The starting design is an antibody Fv set against the Tol-pal system-associated acyl-CoA thioesterase from Pseudomonadota.

Target sequence: MTAKAHILPLRVYYEDTDAAGVVYHANYLRFMERGRAEFLRELGHDLTALRAGSGINWAVKRLAIEYIAPGRLDDALLVVTTVEALRGASVDLRQQVKRGDTMLTDSTLTLVCMNEAGRPVRLPSDARRALGERTTADRDDVTPD

Starting design: VH: QVQLVQSGAEVKKPGSSVKVSCKASGGSFRSHIVSWVRQAPGQGLEWMGWIIIHVGDTNYAQKFQGRVIITADESSNTAYMELNSLKSEDTAVYYCAKISYTLDITKPPSDLEIDIIWGQGTMVTVSS VL: DIVLTQTPLSLPVSLGDQASISCRSSQSLVDKDGNIFLHWYLQKPGQSPKLLIYKVSNRASGVPDRFSGSGSGTDFTLKISRVEAEDLGVYFCSQHLFFGTETFGAGTKLELK

Predicted starting complex, target first:
């Protein structure tokens, strides 16, 4: 079990900022999504390939975000992703956007694995294993939501 | 456990170009930064530039601006450094280094952890 | 441009000695958020550099606790409490601005007297 978070470095570009010169609050969600995509790719789970092969896709079920400090044009940001819990059909993540050691946002979210009918389905076994190796908690709970 | 394996030594004539490769083995480097640093014989370390792999964004040292091109091929986990218009002063060992960031998640919120691993180096000799 | 000045450039020692190496920056390395990305490397003969200390005082994985780093602002120090044969080589300090430039000190050769 690894105790290390996944970190995606990225830079704030002009299109990410609003008229006040700071990152528009909704764009943090886009940064976080890129972080999740790269995290899963490193674990060997290309989201596009998974959907095409099995008709399964990931959806955000729930997200809570705290905006702590502003990001600005040309800032160098880190998207931090940790796995907090695994269930049968879902994974709870914590995602932070940082500038160096300074936290800009802190969020928790639940991803759910769904079929074409929009119903939760069990995580594929290889995805469950890879995510379990990254979980912060010592949890026995693998039941569906 | 990512290891960086660089291409072999090269002997080049002045005015030509060299392209050094740096392949990550044992893992992906797509979410990382690759820095290029050279060391002339008996000299210190000289930064050339870096690339943020997943975006392709680069930054070059002023000394090398216009002569250096840093690229990556994400499908092969390989970064490249190309140095043009070679001079005898460019004789050096060229290193790639991968910069990784993480946090120890078993502890209360903590400071950013940084890991930097280096390739074995590539000797480039420019002789007239 | 940031210049890192290391002293001494050569440090002759006997095994078991305490060693201290200084790195001075031409300007403060404290960024707008209070971060300091100042690192120390050891390069043994014929080898690539290896990270010893990151962010002033944090030992990299596998680095013995006889190595310690300290400092603030413009003045930084690497200490070796008891030099061993495997510690011989050239020590570099470096800095990087996050997504900016990188700079290296000229090096300090730790060698047997």
């Amino acid at each position: 079990m690894t105790a290390k978070a996944h970190i995606l470095p990225l830079r704030v570009y002009y299109e990410d900022t609003d008229a006040a010169g700071v990152v528009y609050h909704a764009n943090y969600l886009r940064f976080m999504e890129r972080g999740r995509a790269e995290f899963l790719r490193e674990l060997g789970h290309d989201l596009t390939a998974l959907r095409a092969g099995s008709g399964i896709n990931w959806a955000v079920k729930r997200l809570a975000i705290e905006y702590i400090a502003p990001g600005r044009l040309d800032d160098a940001l880190l998207v931090v992703t940790t796995v907090e819990a695994l269930r049968g059909a879902s994974v709870d993540l914590r995602q932070q956007v940082k500038r160096g050691d300074t936290m800009l946002t802190d969020s928790t979210l639940t991803l759910v694995c769904m079929n074409e009918a929009g119903r939760p389905v069990r995580l594929p076994s290889d995805a469950r294993r890879a995510l379990g190796e990254r979980t912060t908690a010592d949890r026995d709970d693998v039941t569906p939501d | 456990q990512v290891q960086l394996v660089q291409s072999g030594a090269e002997v080049k004539k002045p005015g030509s170009s060299v392209k050094v490769s740096c392949k990550a083995s044992g893992g992906s480097f797509r979410s990382h930064i690759v820095s290029w640093v050279r060391q002339a014989p008996g000299q210190g370390l000289e930064w050339m530039g870096w690339i943020i792999i997943h975006v392709g964004d680069t930054n070059y040292a002023q000394k090398f601006q216009g002569r250096v091109i840093i690229t990556a091929d994400e499908s092969s986990n390989t970064a490249y450094m190309e140095l043009n218009s070679l001079k005898s002063e460019d004789t050096a060992v060229y290193y790639c280094a991968k910069i990784s960031y993480t946090l120890d998640i078993t502890k209360p919120p903590s400071d950013l952890e940084i890991d930097i691993i280096w390739g074995q180096g590539t000797m480039v000799t420019v002789s007239s | 441009d940031i210049v890192l000045t290391q002293t001494p450039l050569s440090l002759p020692v006997s095994l078991g000695d305490q060693a201290s190496i200084s790195c001075r920056s031409s300007q403060s390395l404290v960024d707008k958020d209070g971060n300091i990305f100042l690192h120390w490397y050891l390069q043994k003969p014929g080898q690539s550099p290896k990270l010893l200390i990151y962010k002033v005082s944090n030992r990299a994985s596998g680095v013995p606790d006889r190595f310690s780093g300290s400092g603030s602002g413009t003045d930084f120090t690497l200490k070796i409490s008891r030099v061993e044969a495997e510690d011989l080589g050239v020590y570099f300090c470096s800095q990087h601005l996050f997504f900016g430039t990188e700079t290296f000190g000229a090096g300090t050769k730790l060698e047997l007297k």

All structures and outcomes here are computed rather than measured. Numbering runs sequentially along each chain. Binder residues and mutations are marked VH or VL, and unmarked residues belong to the target.

CDR-H3 lies along the target's N-terminal segment, pairing backbone to backbone with Ala3 and Ala5. Together with CDR-L3, it covers a nonpolar patch formed by Ile7, Pro9, Ala76 and Leu78. Around these contacts, salt bridges reach Lys4, Glu38, Asp75, Arg99 and Asp101. Each round mutates the parent, the best design so far, and is compared with it.

Round 1 tries VH Ser31Val/His54Phe with VL Val56Ala. The serine hydrogen-bonds to Glu42, the histidine touches Leu8 and bonds to the Pro9 backbone, and VL Val56 has no lasting contact. The modelled interaction gets much weaker, and no reliable pose emerges. Losing both hydrogen-bonding side chains may be responsible.

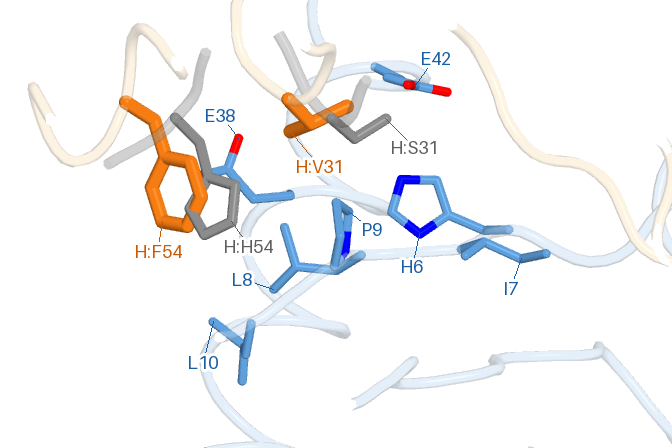
VH Ser31Val/His54Phe near target Leu8, Pro9 and Glu42, with old side chains gray, new ones orange and target residues blue. The close-ups each come from a single predicted structure, whose polar contacts are dashed; some don't hold up in repeat predictions, and the text doesn't count them.

Round 2 pairs VH Asp57Glu with VL Lys32His. The aspartate hydrogen-bonds to Tyr13, while the lysine forms a salt bridge with Asp75 and rests against Arg99. The result is a far weaker modelled interaction, with placement uncertain. Glutamate may overreach, and mostly neutral histidine would replace a positive charge poorly.

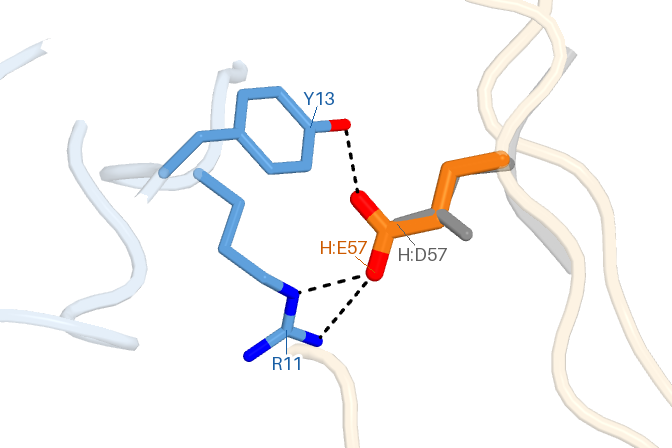
VH Asp57Glu beside target Arg11 and Tyr13.

Round 3 makes VH Ile105Trp. This CDR-H3 isoleucine pairs with the Ala3 backbone and nestles among Ala3, Lys4, Ala5, Thr82 and Thr136. The modelled interaction weakens sharply, leaving no dependable pose. The indole is probably too large for the space.

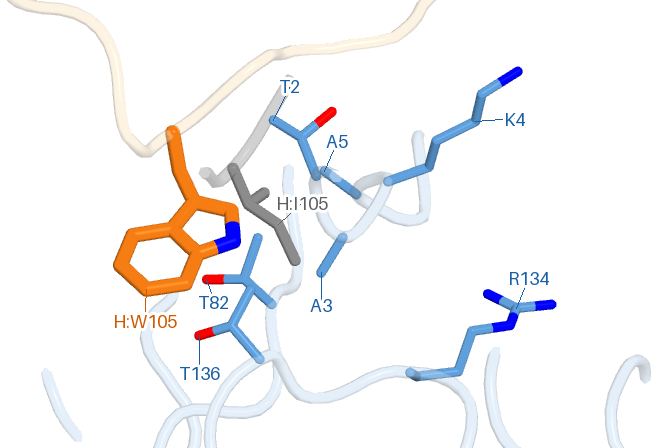
VH Ile105Trp among target Ala3, Ala5, Thr82 and Thr136.

Round 4, VL Lys32Tyr, replaces the CDR-L1 partner of Asp75. The modelled interaction becomes much weaker and the binder cannot be placed reliably. Tyrosine, like histidine earlier, lacks a steady positive charge, which suggests that the salt bridge outweighs any repulsion from Arg99.

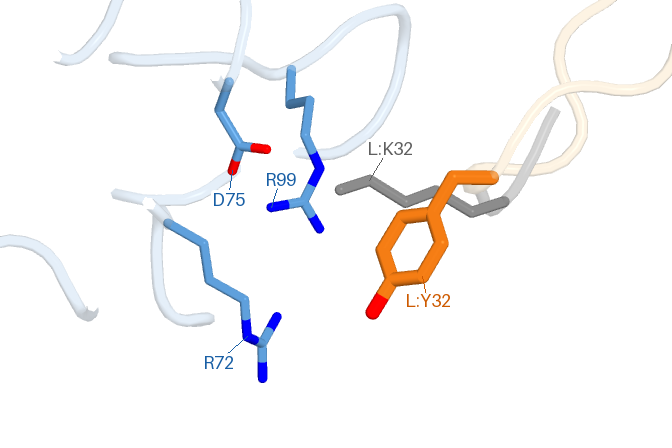
VL Lys32Tyr near target Asp75 and Arg99.

Round 5 introduces VH Ile33Pro where CDR-H1 leans on Pro9. The modelled interaction gets weaker, and the new contacts are uncertain. Proline may distort the local backbone while also shortening the nonpolar reach.

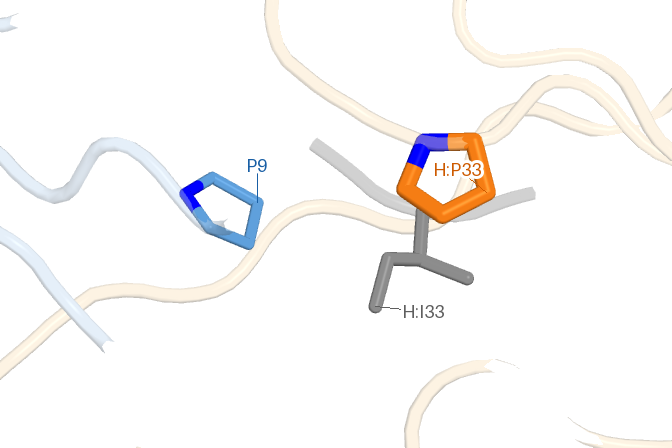
VH Ile33Pro beside target Pro9.

Round 6 combines VH Thr102Asp/Ile105Trp/Asp111Asn. The threonine touches Lys4 and bonds to the Ala5 backbone, the isoleucine fills its N-terminal niche, and the aspartate lies against like-charged Asp101. A much weaker modelled interaction follows, without a clear pose. The tryptophan alone already does this, so we learn little about the other two mutations.

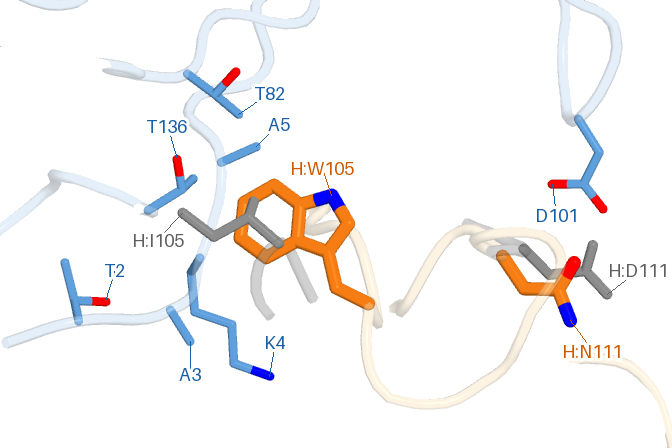
VH Ile105Trp/Asp111Asn laid onto the parent's pose, near target Ala3, Thr82 and Asp101.

Round 7 tests VH His54Phe/Ile105Val, altering the contact with Leu8 and Pro9 and the one with Ala3 through Ala5. The modelled interaction weakens greatly, and the pose is unresolved. Valine may underfill the niche, and the phenyl ring cannot keep the hydrogen bond, but these effects are not separated.

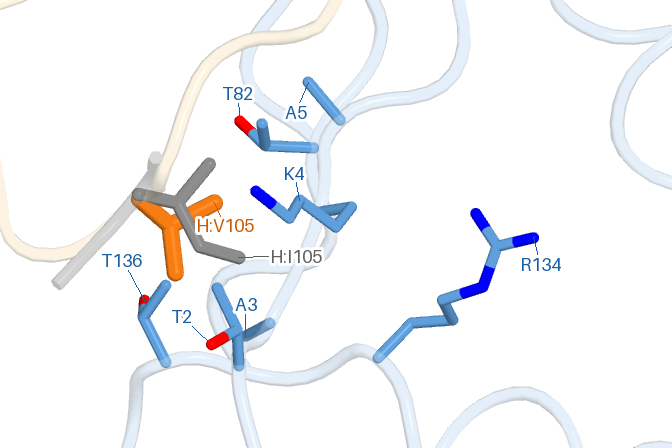
VH Ile105Val among target Ala3, Ala5 and Thr136.

Round 8 makes VH Leu103Ile, at a residue whose only contact is backbone pairing with Ala5. The modelled interaction gets stronger, and this variant becomes the parent. Isoleucine keeps the pairing and adds contacts with Ile7, Val80 and Lys98, while VH Leu112 now reaches Gly100. Beta branching likely suits the extended backbone and directs the side chain onto the target's strands.

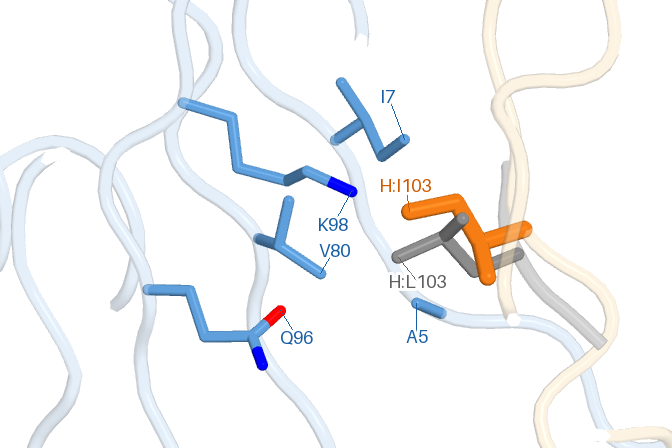
VH Leu103Ile near target Ala5, Ile7, Val80 and Lys98.

Round 9 tries VH Arg30His/Ile103Glu. The arginine forms a salt bridge with Glu38 and touches Arg41, and the isoleucine covers Ile7, Val80 and Lys98. The modelled interaction is weaker. Histidine retains only the Arg41 contact, glutamate trades nonpolar packing for a salt bridge with Lys98, and VH Leu112 loses Gly100 and Asp101. The new charge pair apparently cannot repay these losses.

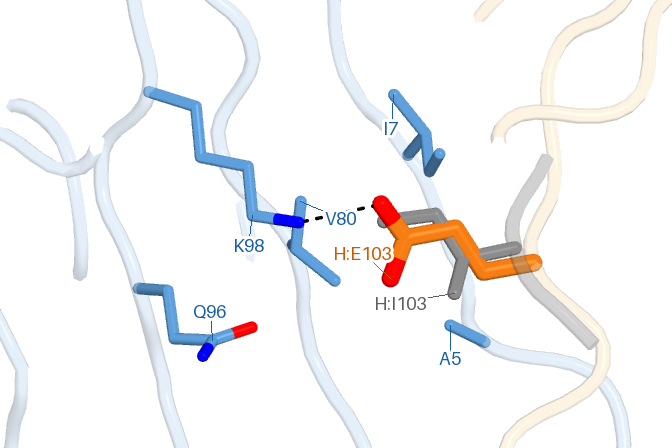
VH Ile103Glu near target Ile7, Val80 and Lys98.

Round 10 makes VL Phe99Leu in CDR-L3, where the ring touches Pro9, Leu10, Arg11 and Ala76. The modelled interaction is essentially unchanged, so the parent stays. Leucine keeps Arg11 and Ala76, suggesting that an aromatic ring is dispensable here.

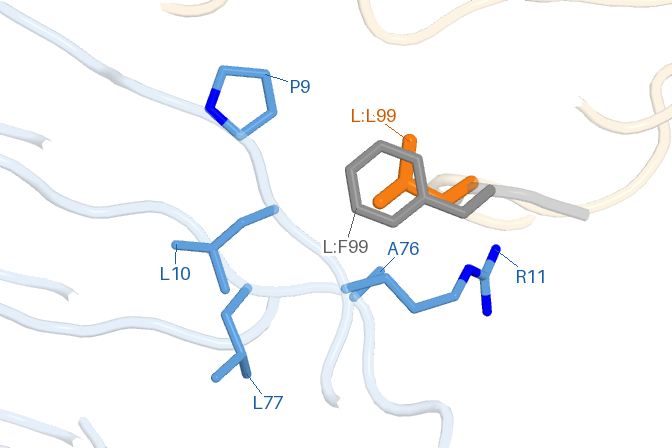
VL Phe99Leu near target Pro9, Arg11 and Ala76.

Round 11 brings VH Ser28Arg/Leu112Tyr. The serine hydrogen-bonds to Glu42, while the leucine touches Leu78 and Gly100 and bonds through its backbone to Asp101. The modelled interaction gets far weaker, with no trustworthy placement. Either larger side chain could crowd its site.

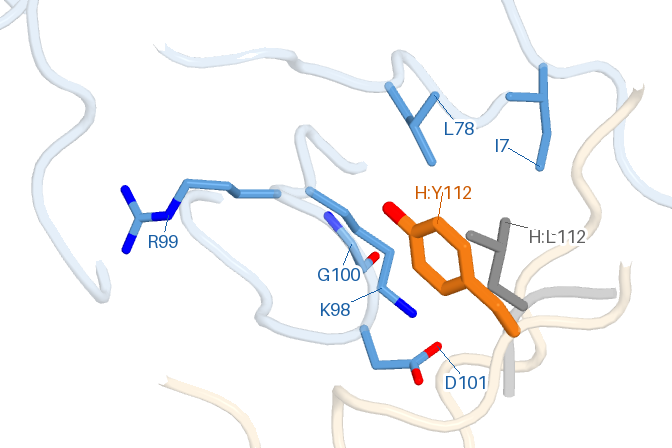
VH Leu112Tyr laid onto the parent's pose, near target Leu78, Gly100 and Asp101.

Round 12 joins VH Ser28Arg to VL Asp33Asn/Phe98Arg. The serine contacts Glu42, the aspartate forms a salt bridge with Arg99, and the phenylalanine covers Ala76, Leu78 and Gly100. The modelled interaction weakens markedly and the pose is uncertain. Removing a charge pair and putting arginine on a nonpolar patch are both plausible causes.

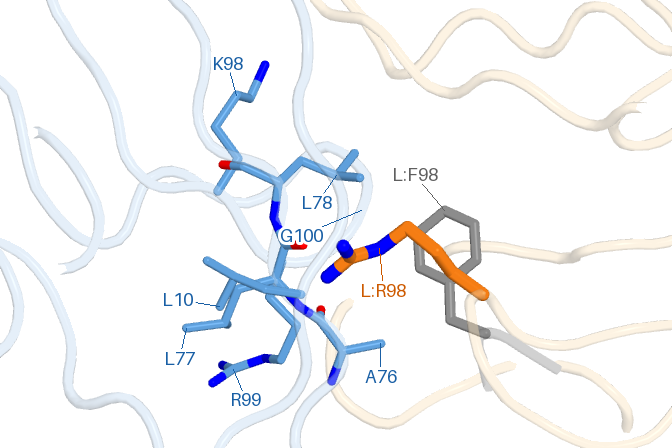
VL Phe98Arg laid onto the parent's pose, near target Ala76, Leu78 and Gly100.

Round 13 tests VH Ser31Ile/Ile103Leu/Ile105Val. In this parent the serine bonds to His6, and the two isoleucines lie along Ala3 to Ile7. The modelled interaction comes out much weaker, with contacts undefined. Undoing round 8 probably contributes, although the other mutations may add to the loss.

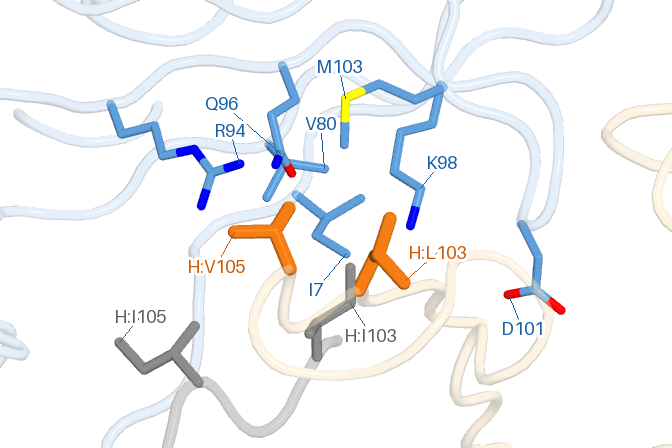
VH Ile103Leu/Ile105Val laid onto the parent's pose, with target Ile7, Val80 and Lys98.

Round 14 makes VH Asp104Ala/Pro109Asp in CDR-H3. The aspartate only grazes Thr2, Ala3 and Lys4, and the proline has no persistent contact. The modelled interaction strengthens, and both mutations are carried forward. VH Asp109 forms a salt bridge with Arg94, and VH Ala104 and VH Thr106 touch Thr2. The gain may come from engaging little-used positions while sparing the established contacts.

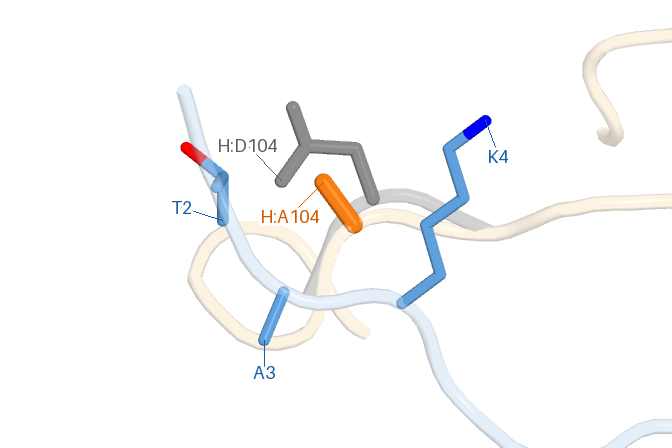
VH Asp104Ala beside target Thr2, Ala3 and Lys4.

Round 15 tries VH Thr102Tyr/Ile103Tyr, where threonine touches Lys4 and isoleucine touches Ile7 and Val80. The modelled interaction gets weaker. Those contacts survive, and VH Tyr103 adds Leu78, Lys98 and a bond to the Gly100 backbone. However, hydrogen bonds to His6 and Pro9 disappear, as does the VH Ala104 contact with Thr2. The rings may shift the binder, so local gains cost contacts elsewhere.

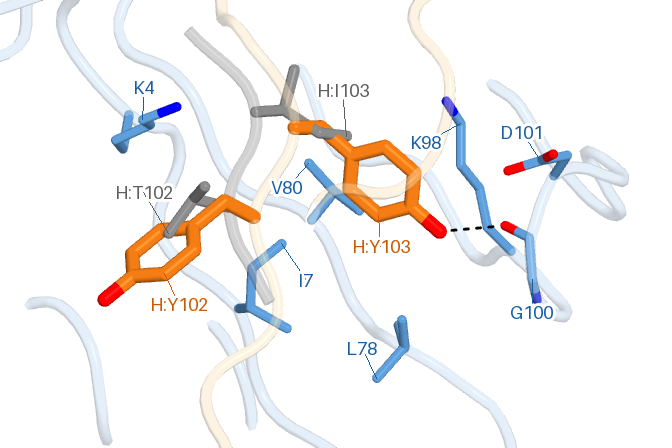
VH Thr102Tyr/Ile103Tyr near target Lys4, Ile7, Val80 and Gly100.

Round 16 combines VH His54Tyr/Thr102Leu with VL Phe99Leu. The histidine contacts Leu8 and the Pro9 backbone, the threonine Lys4, and the phenylalanine Pro9, Leu10 and Ala76. A stronger modelled interaction makes this the parent. VH Tyr54 spans Leu8, Leu10, Arg34 and Glu38, VH Leu102 keeps Lys4, and VL Leu99 touches Ala76 and bonds through its backbone to Arg11. Contacts with Arg41 and Tyr13 lapse. Since the VL mutation was neutral earlier, the VH pair probably supplies the gain.

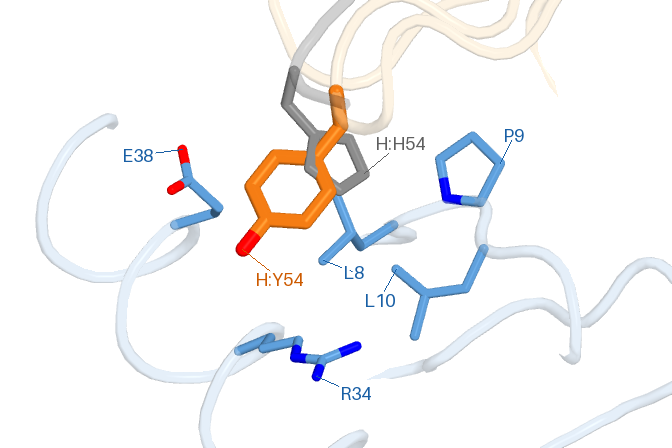
VH His54Tyr near target Leu8, Leu10, Arg34 and Glu38.

Round 17 pairs VH Ser31Thr with VL Phe98Ile. The serine bonds to His6 and Glu42, and the phenylalanine touches Ala76, Leu78, Arg99 and Gly100. The modelled interaction gets stronger, and both mutations are kept. Threonine rests on Leu8 and Glu38, and isoleucine retains Ala76 and Leu78. The Arg41 and Tyr13 contacts return and VH Tyr54 bonds to the Pro9 backbone, while VH Ser28 and VH Ile33 disengage. The binder may seat better, but this exchange of contacts gives no clear explanation.

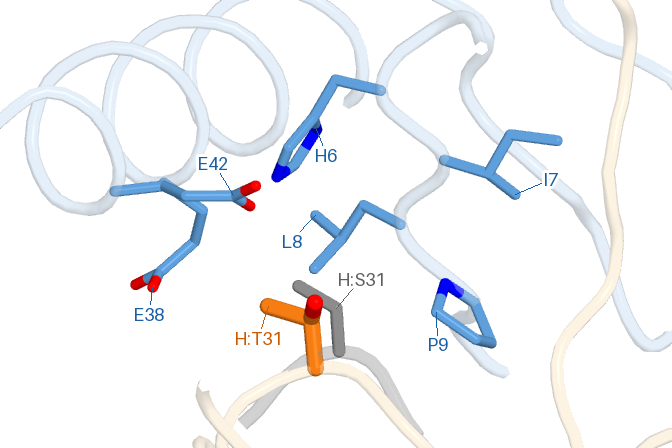
VH Ser31Thr near target His6, Leu8, Glu38 and Glu42.

The round 17 design is the best overall, with a modelled interaction far stronger than at the start. It carries VH Ser31Thr/His54Tyr/Thr102Leu/Leu103Ile/Asp104Ala/Pro109Asp and VL Phe98Ile/Phe99Leu.

Final design: VH: QVQLVQSGAEVKKPGSSVKVSCKASGGSFRTHIVSWVRQAPGQGLEWMGWIIIYVGDTNYAQKFQGRVIITADESSNTAYMELNSLKSEDTAVYYCAKISYLIAITKPDSDLEIDIIWGQGTMVTVSS VL: DIVLTQTPLSLPVSLGDQASISCRSSQSLVDKDGNIFLHWYLQKPGQSPKLLIYKVSNRASGVPDRFSGSGSGTDFTLKISRVEAEDLGVYFCSQHLILGTETFGAGTKLELK

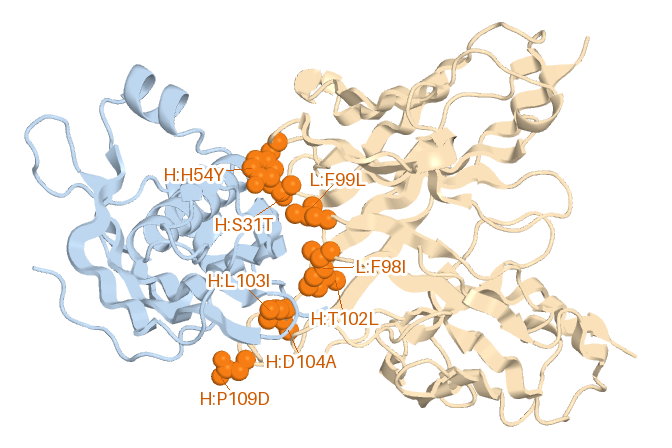
The final complex, with the target pale blue, the binder pale orange and side chains that differ from the start as orange spheres.

Against this target, the predictions favor a CDR-H3 that pairs with the backbone of Ala3 and Ala5 and presents isoleucine at VH 103 and VH 105. VH Tyr101, VH Leu112 and nonpolar residues at VL 98 and VL 99 cover the neighboring patch, and aliphatic side chains suffice at both VL positions. Threonine at VH 31 and tyrosine at VH 54 appear to suit the surface around Leu8, though each is tested only alongside other mutations.

Around that core, the favored design matches charges: VL Lys32 with Asp75, VL Asp33 with Arg99, VL Lys55 with Asp101, VH Arg30 with Glu38, VH Asp109 with Arg94 and VH Glu113 with Lys4. Predictions for single mutations argue against tryptophan at VH 105, proline at VH 33 and tyrosine in place of the charge at VL 32. With less certainty, the combinations discourage shrinking VH 105, enlarging VH 112, placing a charge or a ring at VH 103, and putting a charge at VL 98.